Researcher: This site on an HxlR family transcriptional regulator from Streptomyces mixes greasy and charged side chains, mostly on helices. How does a nanobody cover the first kind while accommodating the second?

Target sequence: MSRRRHDPNVCGVTAALAVVDGKWKTSLLWLLESGPLRPAELRRRLPGLSEKVLTQALREMETDGLVDREVYDVLPLKTVYSLTGFGRDLAEALGPLSDWGHRRLERLTGAQPVS

Starting nanobody: QVQLVESGGGLVQAGDSLRLSCAASGRTSILMAMAWFRQAPGKEREFVAAIGRYSDNTYYADSVRGRFTISKDNAKNTVNLRMNSLKSEDTAIYYCAANIYFDEDAVRRPDTYDYWGQGTQVTVSS

Structure prediction before any mutation:
Amino acid sequence: MSRRRHDPNVCGVTAALAVVDGKWKTSLLWLLESGPLRPAELRRRLPGLSEKVLTQALREMETDGLVDREVYDVLPLKTVYSLTGFGRDLAEALGPLSDWGHRRLERLTGAQPVS
Amino acid sequence: QVQLVESGGGLVQAGDSLRLSCAASGRTSILMAMAWFRQAPGKEREFVAAIGRYSDNTYYADSVRGRFTISKDNAKNTVNLRMNSLKSEDTAIYYCAANIYFDEDAVRRPDTYDYWGQGTQVTVSS
């Protein structure tokens, strides 16, 4: 049995990075931190994110316990995503890493001569 | 998580200059672009200018190109709008906005911005 969610031979930071893989999951995490959003709202805020790619990313985040999906019985049928408590904990834990990344980006933009 | 505060608005005469400033605070490391929008009475909010956080690219509405200049100071987490040759048509509430995802083709759309300030009034009398 090979379960995607757990490898007992990896450390905690490696396990955390495994659930924010790909181009979009950190952006989805930040957007959902402010409250529940529908898929169309997420796509409007993330131009270039196709419905197929969004659906896959949200499914993976749901499998990893980061988001909940709620379906409202109205017409048209509405699906809303929100962070779980575990997802919010991850978003908070990523804050210092994001600060470090910002400093890295400033060094790259400030250090790159243009020919 | 991110707060934006505008300053520098006021009442001026046509032909004058003004400088607006927007200060970002909170979790600012997630921001990818900042922009100015404006809203005149009875009209929809319209794009004025935008700047990417980690690039030198700037974007302007046609109505302000050549008269307004957007600039940034990343060390202070601020964005400025220098408005020269002001016209009565520039009278509006000016809003600072920021987003977490930069897309050049969508930078002018207000629905791609995640954080908004409360606005600062600019009034240009003729």

Modeller: We can compare substitutions against the incumbent, the best design so far, numbering each chain sequentially. All structures and binding effects here are predictions, not measurements, and may be mistaken.

Researcher: The first trial combines Ser29Tyr, Tyr54Phe and Tyr101Phe. What do the original residues touch?

Modeller: Ser29 in CDR1 hydrogen-bonds to target Ser98 and Asp99. Tyr54 in CDR2 hydrogen-bonds to target His102 and lies against Leu105. Tyr101 in CDR3 covers target Trp24, Leu46 and Pro47. The combination is computed to be strongly unfavorable, with no reliable pose. Crowding at 29 or the missing tyrosine hydroxyls could be responsible.

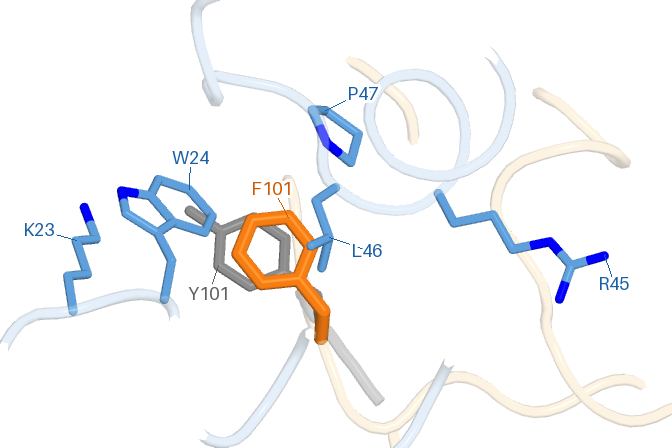
Tyr101Phe is laid onto the earlier pose near target Trp24, Leu46 and Pro47, with the old side chain gray, the new orange and the target blue. In every panel, a dashed line is a polar contact in that particular model; only those that persist from model to model count as bonds in the text.

Researcher: What about Ser29Asn and Tyr101Phe with Asp114Glu?

Modeller: Asp114, in CDR3, touches target Leu31 and forms a salt bridge with Arg45. This set is computed to be very unfavorable, and its placement is uncertain. Asparagine stays polar and glutamate keeps the charge, but their extra length may not fit.

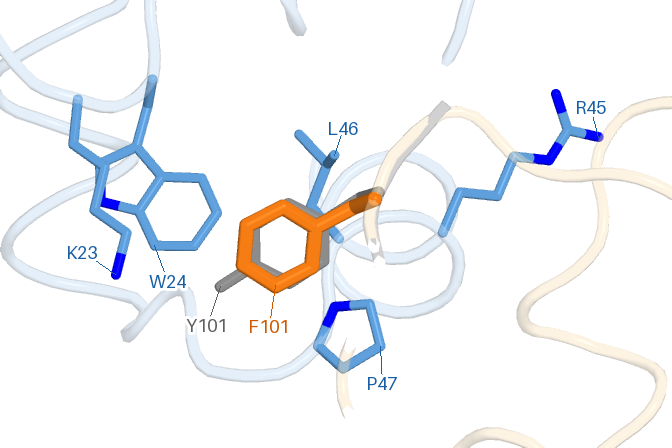
Tyr101Phe is shown with target Trp24, Leu46 and Pro47.

Researcher: And Ser29Thr, Tyr54Ile and Asp103Gly?

Modeller: Alongside the two hydrogen-bonding positions, this alters CDR3's Asp103, which rests on target Pro47. The result is computed to be sharply unfavorable. No dependable structure shows why, though threonine adds a branch, isoleucine cannot hydrogen-bond through its side chain, and glycine can loosen a loop.

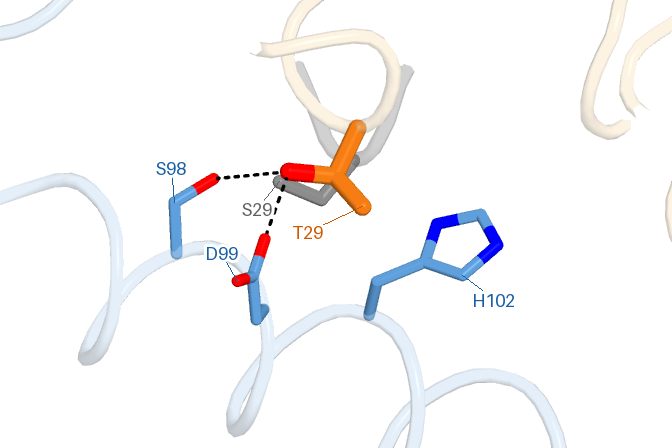
Ser29Thr appears beside target Ser98, Asp99 and His102.

Researcher: How does Met32Gln with Tyr101Ala fare?

Modeller: Met32 in CDR1 has no lasting target contact, whereas Tyr101 has its ring against the target's Leu46 and Pro47 loop. Together they are computed to be strongly unfavorable. The pose is unresolved, so contacts cannot say which substitution matters.

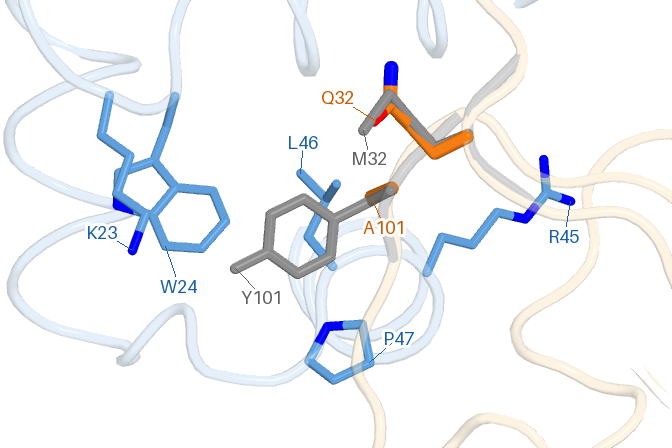
Tyr101Ala and Met32Gln are laid onto the earlier pose, with target Trp24, Leu46 and Pro47.

Researcher: Suppose Tyr101Ala is paired with Thr112Val.

Modeller: Thr112 in CDR3, like Tyr101, touches target Pro47. This pair is computed to be about neutral, so the incumbent stays. Ala101 reaches only target Leu46, while Val112 keeps the proline contact. The ring seems dispensable here, which casts suspicion on Met32Gln in the previous trial. Perhaps the methionine supports the nanobody's own loops.

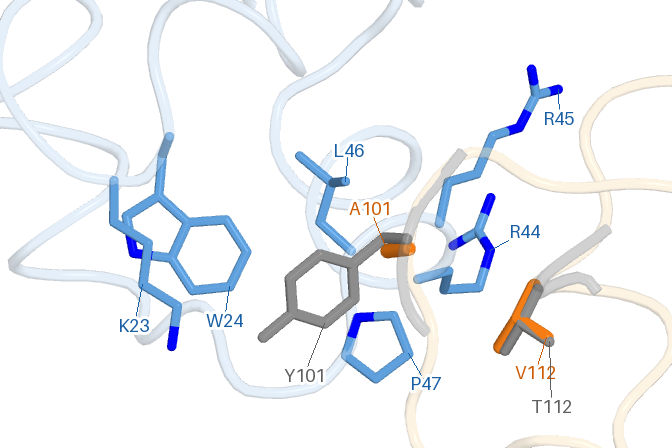
Tyr101Ala and Thr112Val are shown near target Trp24, Arg45, Leu46 and Pro47.

Researcher: What happens with Tyr54Ile and Tyr115Gln?

Modeller: Tyr54 has its hydrogen bond to target His102, and Tyr115 in CDR3 just grazes target Ser34. The pair is computed to be unfavorable. Ile54 still meets target His102 and Leu105, without the bond, and Gln115 has no steady partner. Ser29's hydrogen bond to target Ser98 and Asp114's salt bridge also vanish, suggesting a wider shift in the fit.

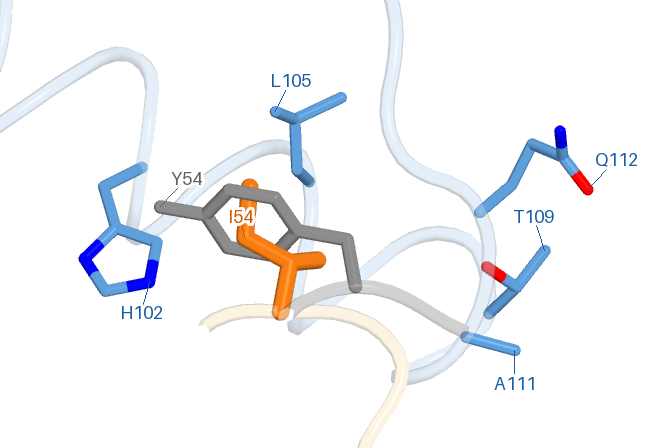
Tyr54Ile is drawn with target His102, Leu105 and Thr109.

Researcher: Take Arg27Met with Tyr54His.

Modeller: Arg27 in CDR1 lies against target Trp30 and forms a salt bridge with Glu33, while Tyr54 holds target His102. Replacing both is computed to be highly unfavorable, leaving no trustworthy pose. Methionine offers length without charge, and histidine may be too short to reproduce the tyrosine's bond.

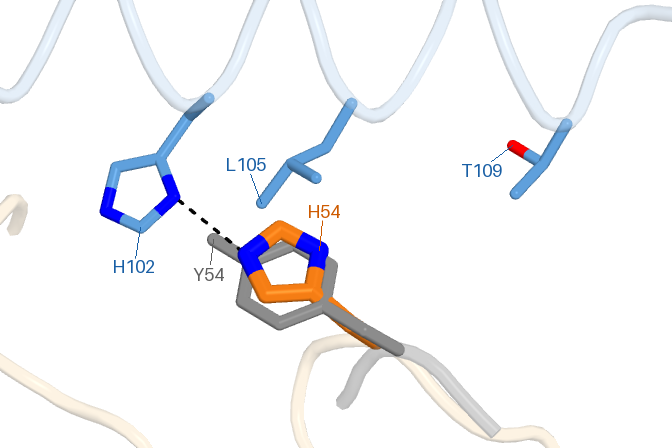
Tyr54His is shown beside target His102, Leu105 and Thr109.

Researcher: What of Ile30Ala and Asp111Glu?

Modeller: Ile30 in CDR1 sits against target Trp30, and Asp111 in CDR3 against target Arg44. The effect is computed to be strongly unfavorable, without a settled pose. Alanine plausibly leaves the tryptophan's broad face poorly covered, although the longer acid could also contribute.

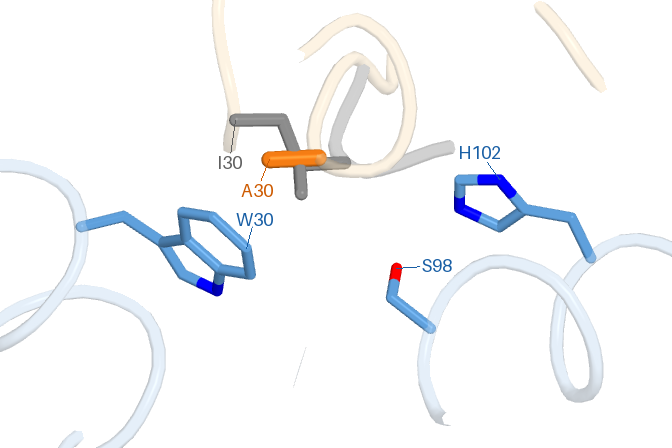
Ile30Ala appears with target Trp30, Ser98 and His102.

Researcher: Next come Tyr54Phe, Tyr101Glu and Thr112Pro.

Modeller: Tyr54 meets target His102, and the other two share target Pro47. The trio is computed to be very unfavorable, and no convincing complex emerges. Possible costs are the lost hydroxyl, a charge beside nonpolar residues, and proline's restriction of the CDR3 backbone.

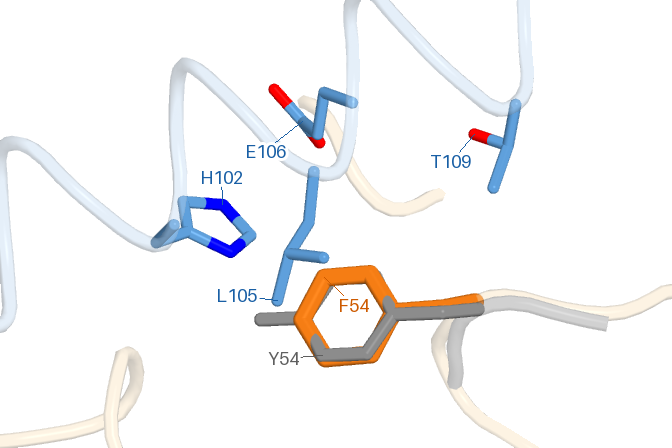
Tyr54Phe is laid onto the earlier pose near target His102 and Leu105.

Researcher: And Asp111Gly, Thr112Val and Asp114Val?

Modeller: These CDR3 residues touch target Arg44, Pro47, and Leu31 plus Arg45, respectively. The set is computed to be favorable and becomes the incumbent. Gly111 only brushes the two target arginines, Val112 stays on Pro47, and Val114 nestles against Leu31 and Arg45, with the salt bridge gone. An arginine's stem is hydrocarbon, so valine may suit this patch while avoiding the cost of stripping water from an acid. No single substitution can be credited.

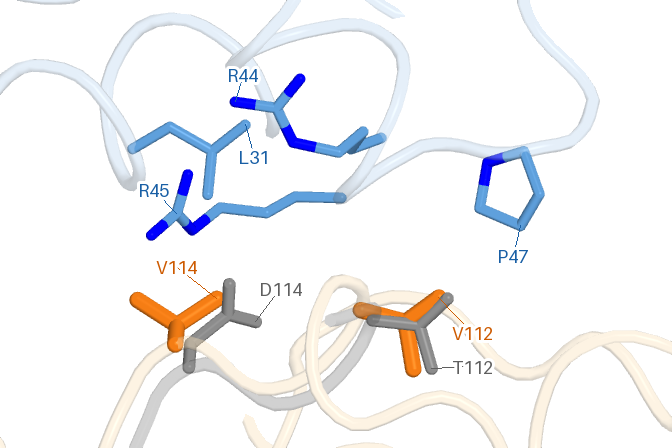
Asp114Val and Thr112Val are shown with target Leu31, Arg44, Arg45 and Pro47.

Researcher: On that background, what do Arg27Asn, Gly111Arg and Val114Arg do?

Modeller: Arg27 pairs with target Glu33, and the other two lie by target Arg45. The outcome is computed to be heavily unfavorable, with no reliable placement. The likely chemistry is a lost salt bridge, plus new positive charges facing the target's arginines.

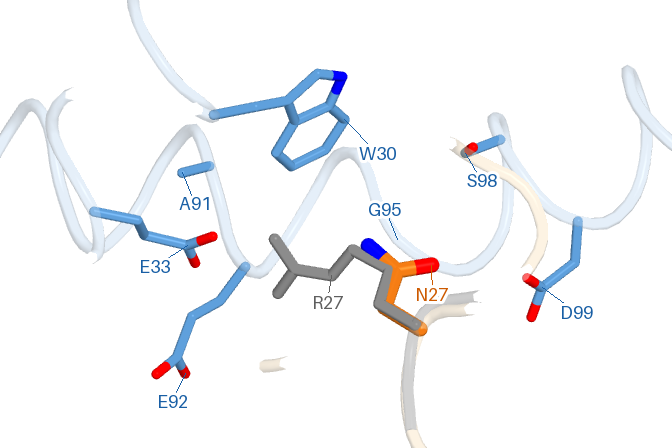
Arg27Asn is laid onto the earlier pose near target Trp30, Glu33 and Glu92.

Researcher: How about Arg27Met, Tyr101Trp and Val114Gln?

Modeller: The old residues meet target Trp30 and Glu33, Trp24 and its neighboring loop, and Leu31 and Arg45, in that order. This combination is computed to be strongly unfavorable. Without a credible pose, the lost charge, bulkier ring and polar amide all remain suspects.

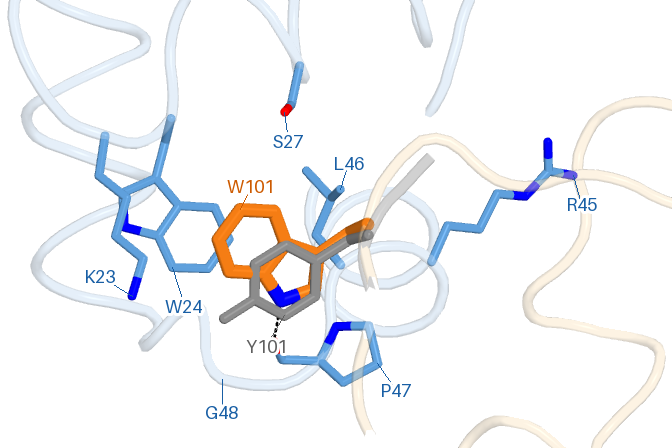
Tyr101Trp is drawn among target Trp24, Leu46 and Pro47.

Researcher: Consider Gly111Ile with Tyr115Lys.

Modeller: Gly111 skims target Arg44 and Arg45, and Tyr115 skims target Trp30 and Ser34. The pair is computed to be unfavorable. Yet Ile111 now contacts target Arg44, and Lys115 hydrogen-bonds to target Ser34. These contacts do not explain the decline, though the loop may prefer glycine's flexibility.

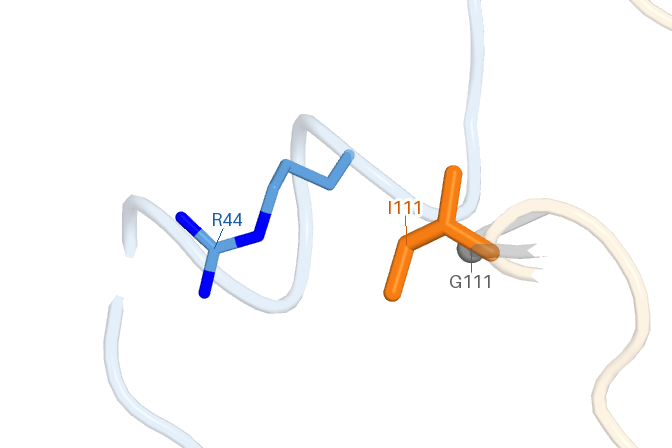
Gly111Ile is shown beside target Arg44.

Researcher: What follows from Asn99Leu with Tyr101Ala?

Modeller: Asn99 in CDR3 has no steady target partner, and Tyr101 still covers target Trp24, Leu46 and Pro47. This trial is computed to be favorable, and both substitutions join the incumbent. Leu99 also stays off the target, and Ala101 touches only target Leu46. Val112 gains target Arg45, while Ile100 leaves target Trp30. CDR3 may be settling differently, but the contacts give no clear cause.

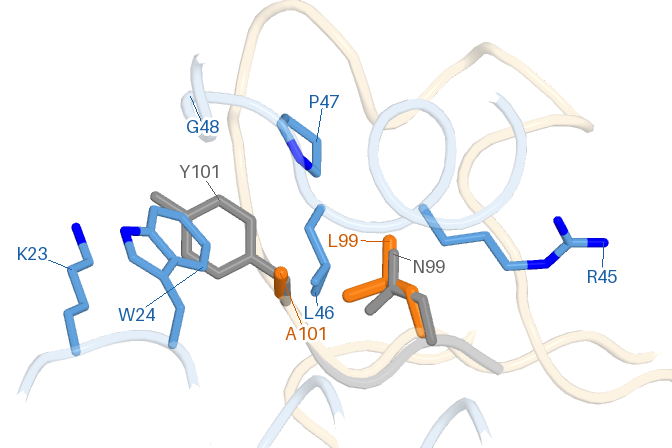
Tyr101Ala and Asn99Leu are shown with target Trp24, Arg45, Leu46 and Pro47.

Researcher: Then Arg27Ser, Tyr54Ser and Tyr115Val?

Modeller: Arg27 now forms salt bridges with target Glu33 and Glu92, Tyr54 holds target His102, and Tyr115 remains peripheral. Shrinking all three is computed to be very unfavorable, and the pose becomes uncertain. Serine probably lacks the reach for either job, and it has no charge to offer the glutamates.

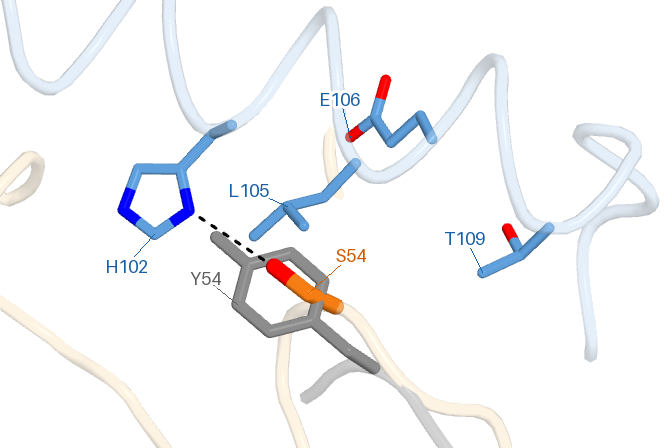
Tyr54Ser appears near target His102 and Leu105.

Researcher: What about Tyr54Glu, Asp56His and Val114Ile?

Modeller: Tyr54 spans target His102 and Leu105, Asp56 in CDR2 has no regular partner, and Val114 meets target Leu31 and Arg45. The set is computed to be strongly unfavorable. Glu54 retains only target Leu105, His56 grazes target Thr109, and Val112 loses target Arg45. Ile114 keeps valine's partners, so the lost histidine contact seems the likelier cost.

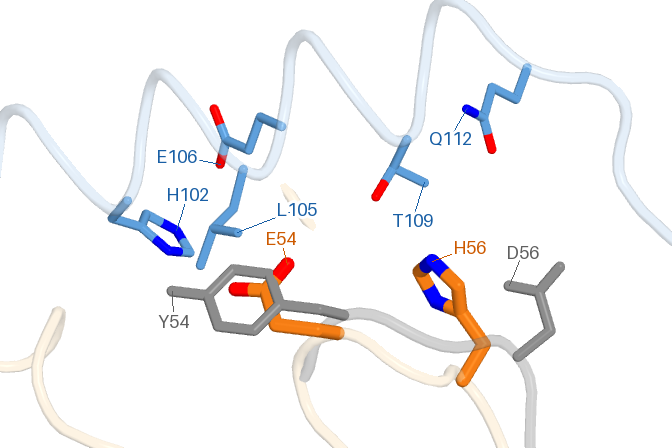
Tyr54Glu and Asp56His are drawn with target His102, Leu105 and Thr109.

Researcher: And Tyr54Phe with Val112Leu?

Modeller: Tyr54 bonds to target His102, and Val112 sits against target Arg45 and Pro47. The change is computed to be sharply unfavorable. Both new residues keep their neighbors, but Phe54 cannot make the hydrogen bond. Ser29 also packs less against target Ser98, while Ile100 regains target Trp30. This points toward the hydroxyl, although leucine's bulk may contribute.

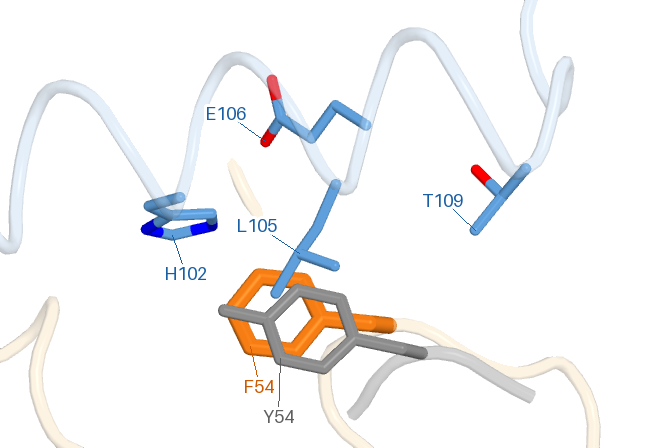
Tyr54Phe is shown against target His102 and Leu105.

Researcher: How do Tyr54Leu and Tyr115Gln compare?

Modeller: Tyr54 engages target His102 and Leu105, while Tyr115 lightly touches target Trp30 and Ser34. The pair is computed to be highly unfavorable. Leu54 keeps only target Leu105, and Gln115 has no lasting contact. Packing also drops between Ser29 and target Ser98, and between Val112 and target Arg45. Hydrophobicity alone apparently cannot replace the tyrosine.

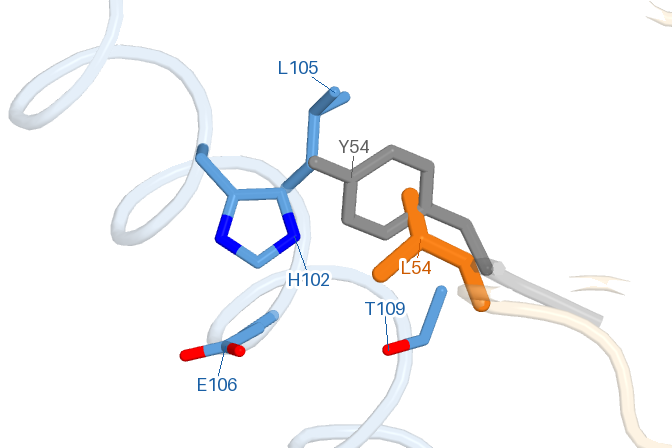
Tyr54Leu is drawn beside target His102 and Leu105.

Researcher: Which design stands best overall?

Modeller: The one carrying Asn99Leu, Tyr101Ala, Asp111Gly, Thr112Val and Asp114Val, all in CDR3. It is computed to be far more favorable than the start, with a confidently predicted interface.

Final nanobody: QVQLVESGGGLVQAGDSLRLSCAASGRTSILMAMAWFRQAPGKEREFVAAIGRYSDNTYYADSVRGRFTISKDNAKNTVNLRMNSLKSEDTAIYYCAALIAFDEDAVRRPGVYVYWGQGTQVTVSS

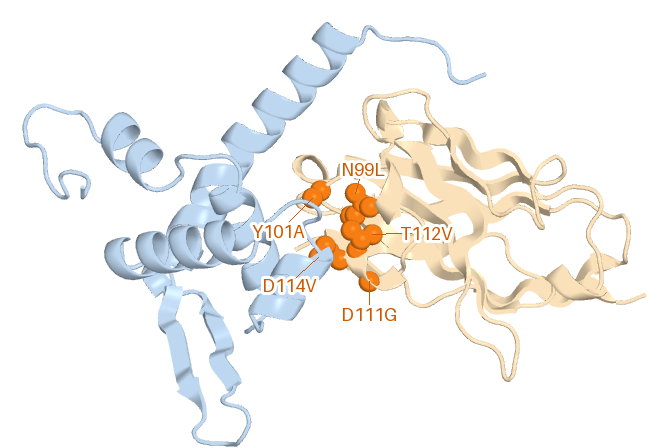
The whole final complex shows the target in pale blue, the nanobody in pale orange and the substituted side chains as orange spheres.

Researcher: So what does this target want from a binder?

Modeller: The predictions favor keeping the CDR1 and CDR2 contacts. That means a long, positive Arg27 for target Glu33 and Glu92, a small, polar Ser29 for target Ser98 and Asp99, and a hydrophobic Ile30 on target Trp30. Tyr54 supplies both a ring and a hydrogen bond at target His102. Every trial replacing one of these is computed to be unfavorable, though always with other substitutions present.

In CDR3, the predictions favor nonpolar side chains: Ile100 against target Ser27, Leu31 and Leu46, a small Ala101 by Leu46, and valines at 112 and 114 around target Leu31, Arg45 and Pro47. Gly111 and Leu99 accompany them with little or no direct contact. The predictions argue against positive charge facing the target's arginines, disturbing the nanobody's Met32, or assuming that an extra contact means a better design.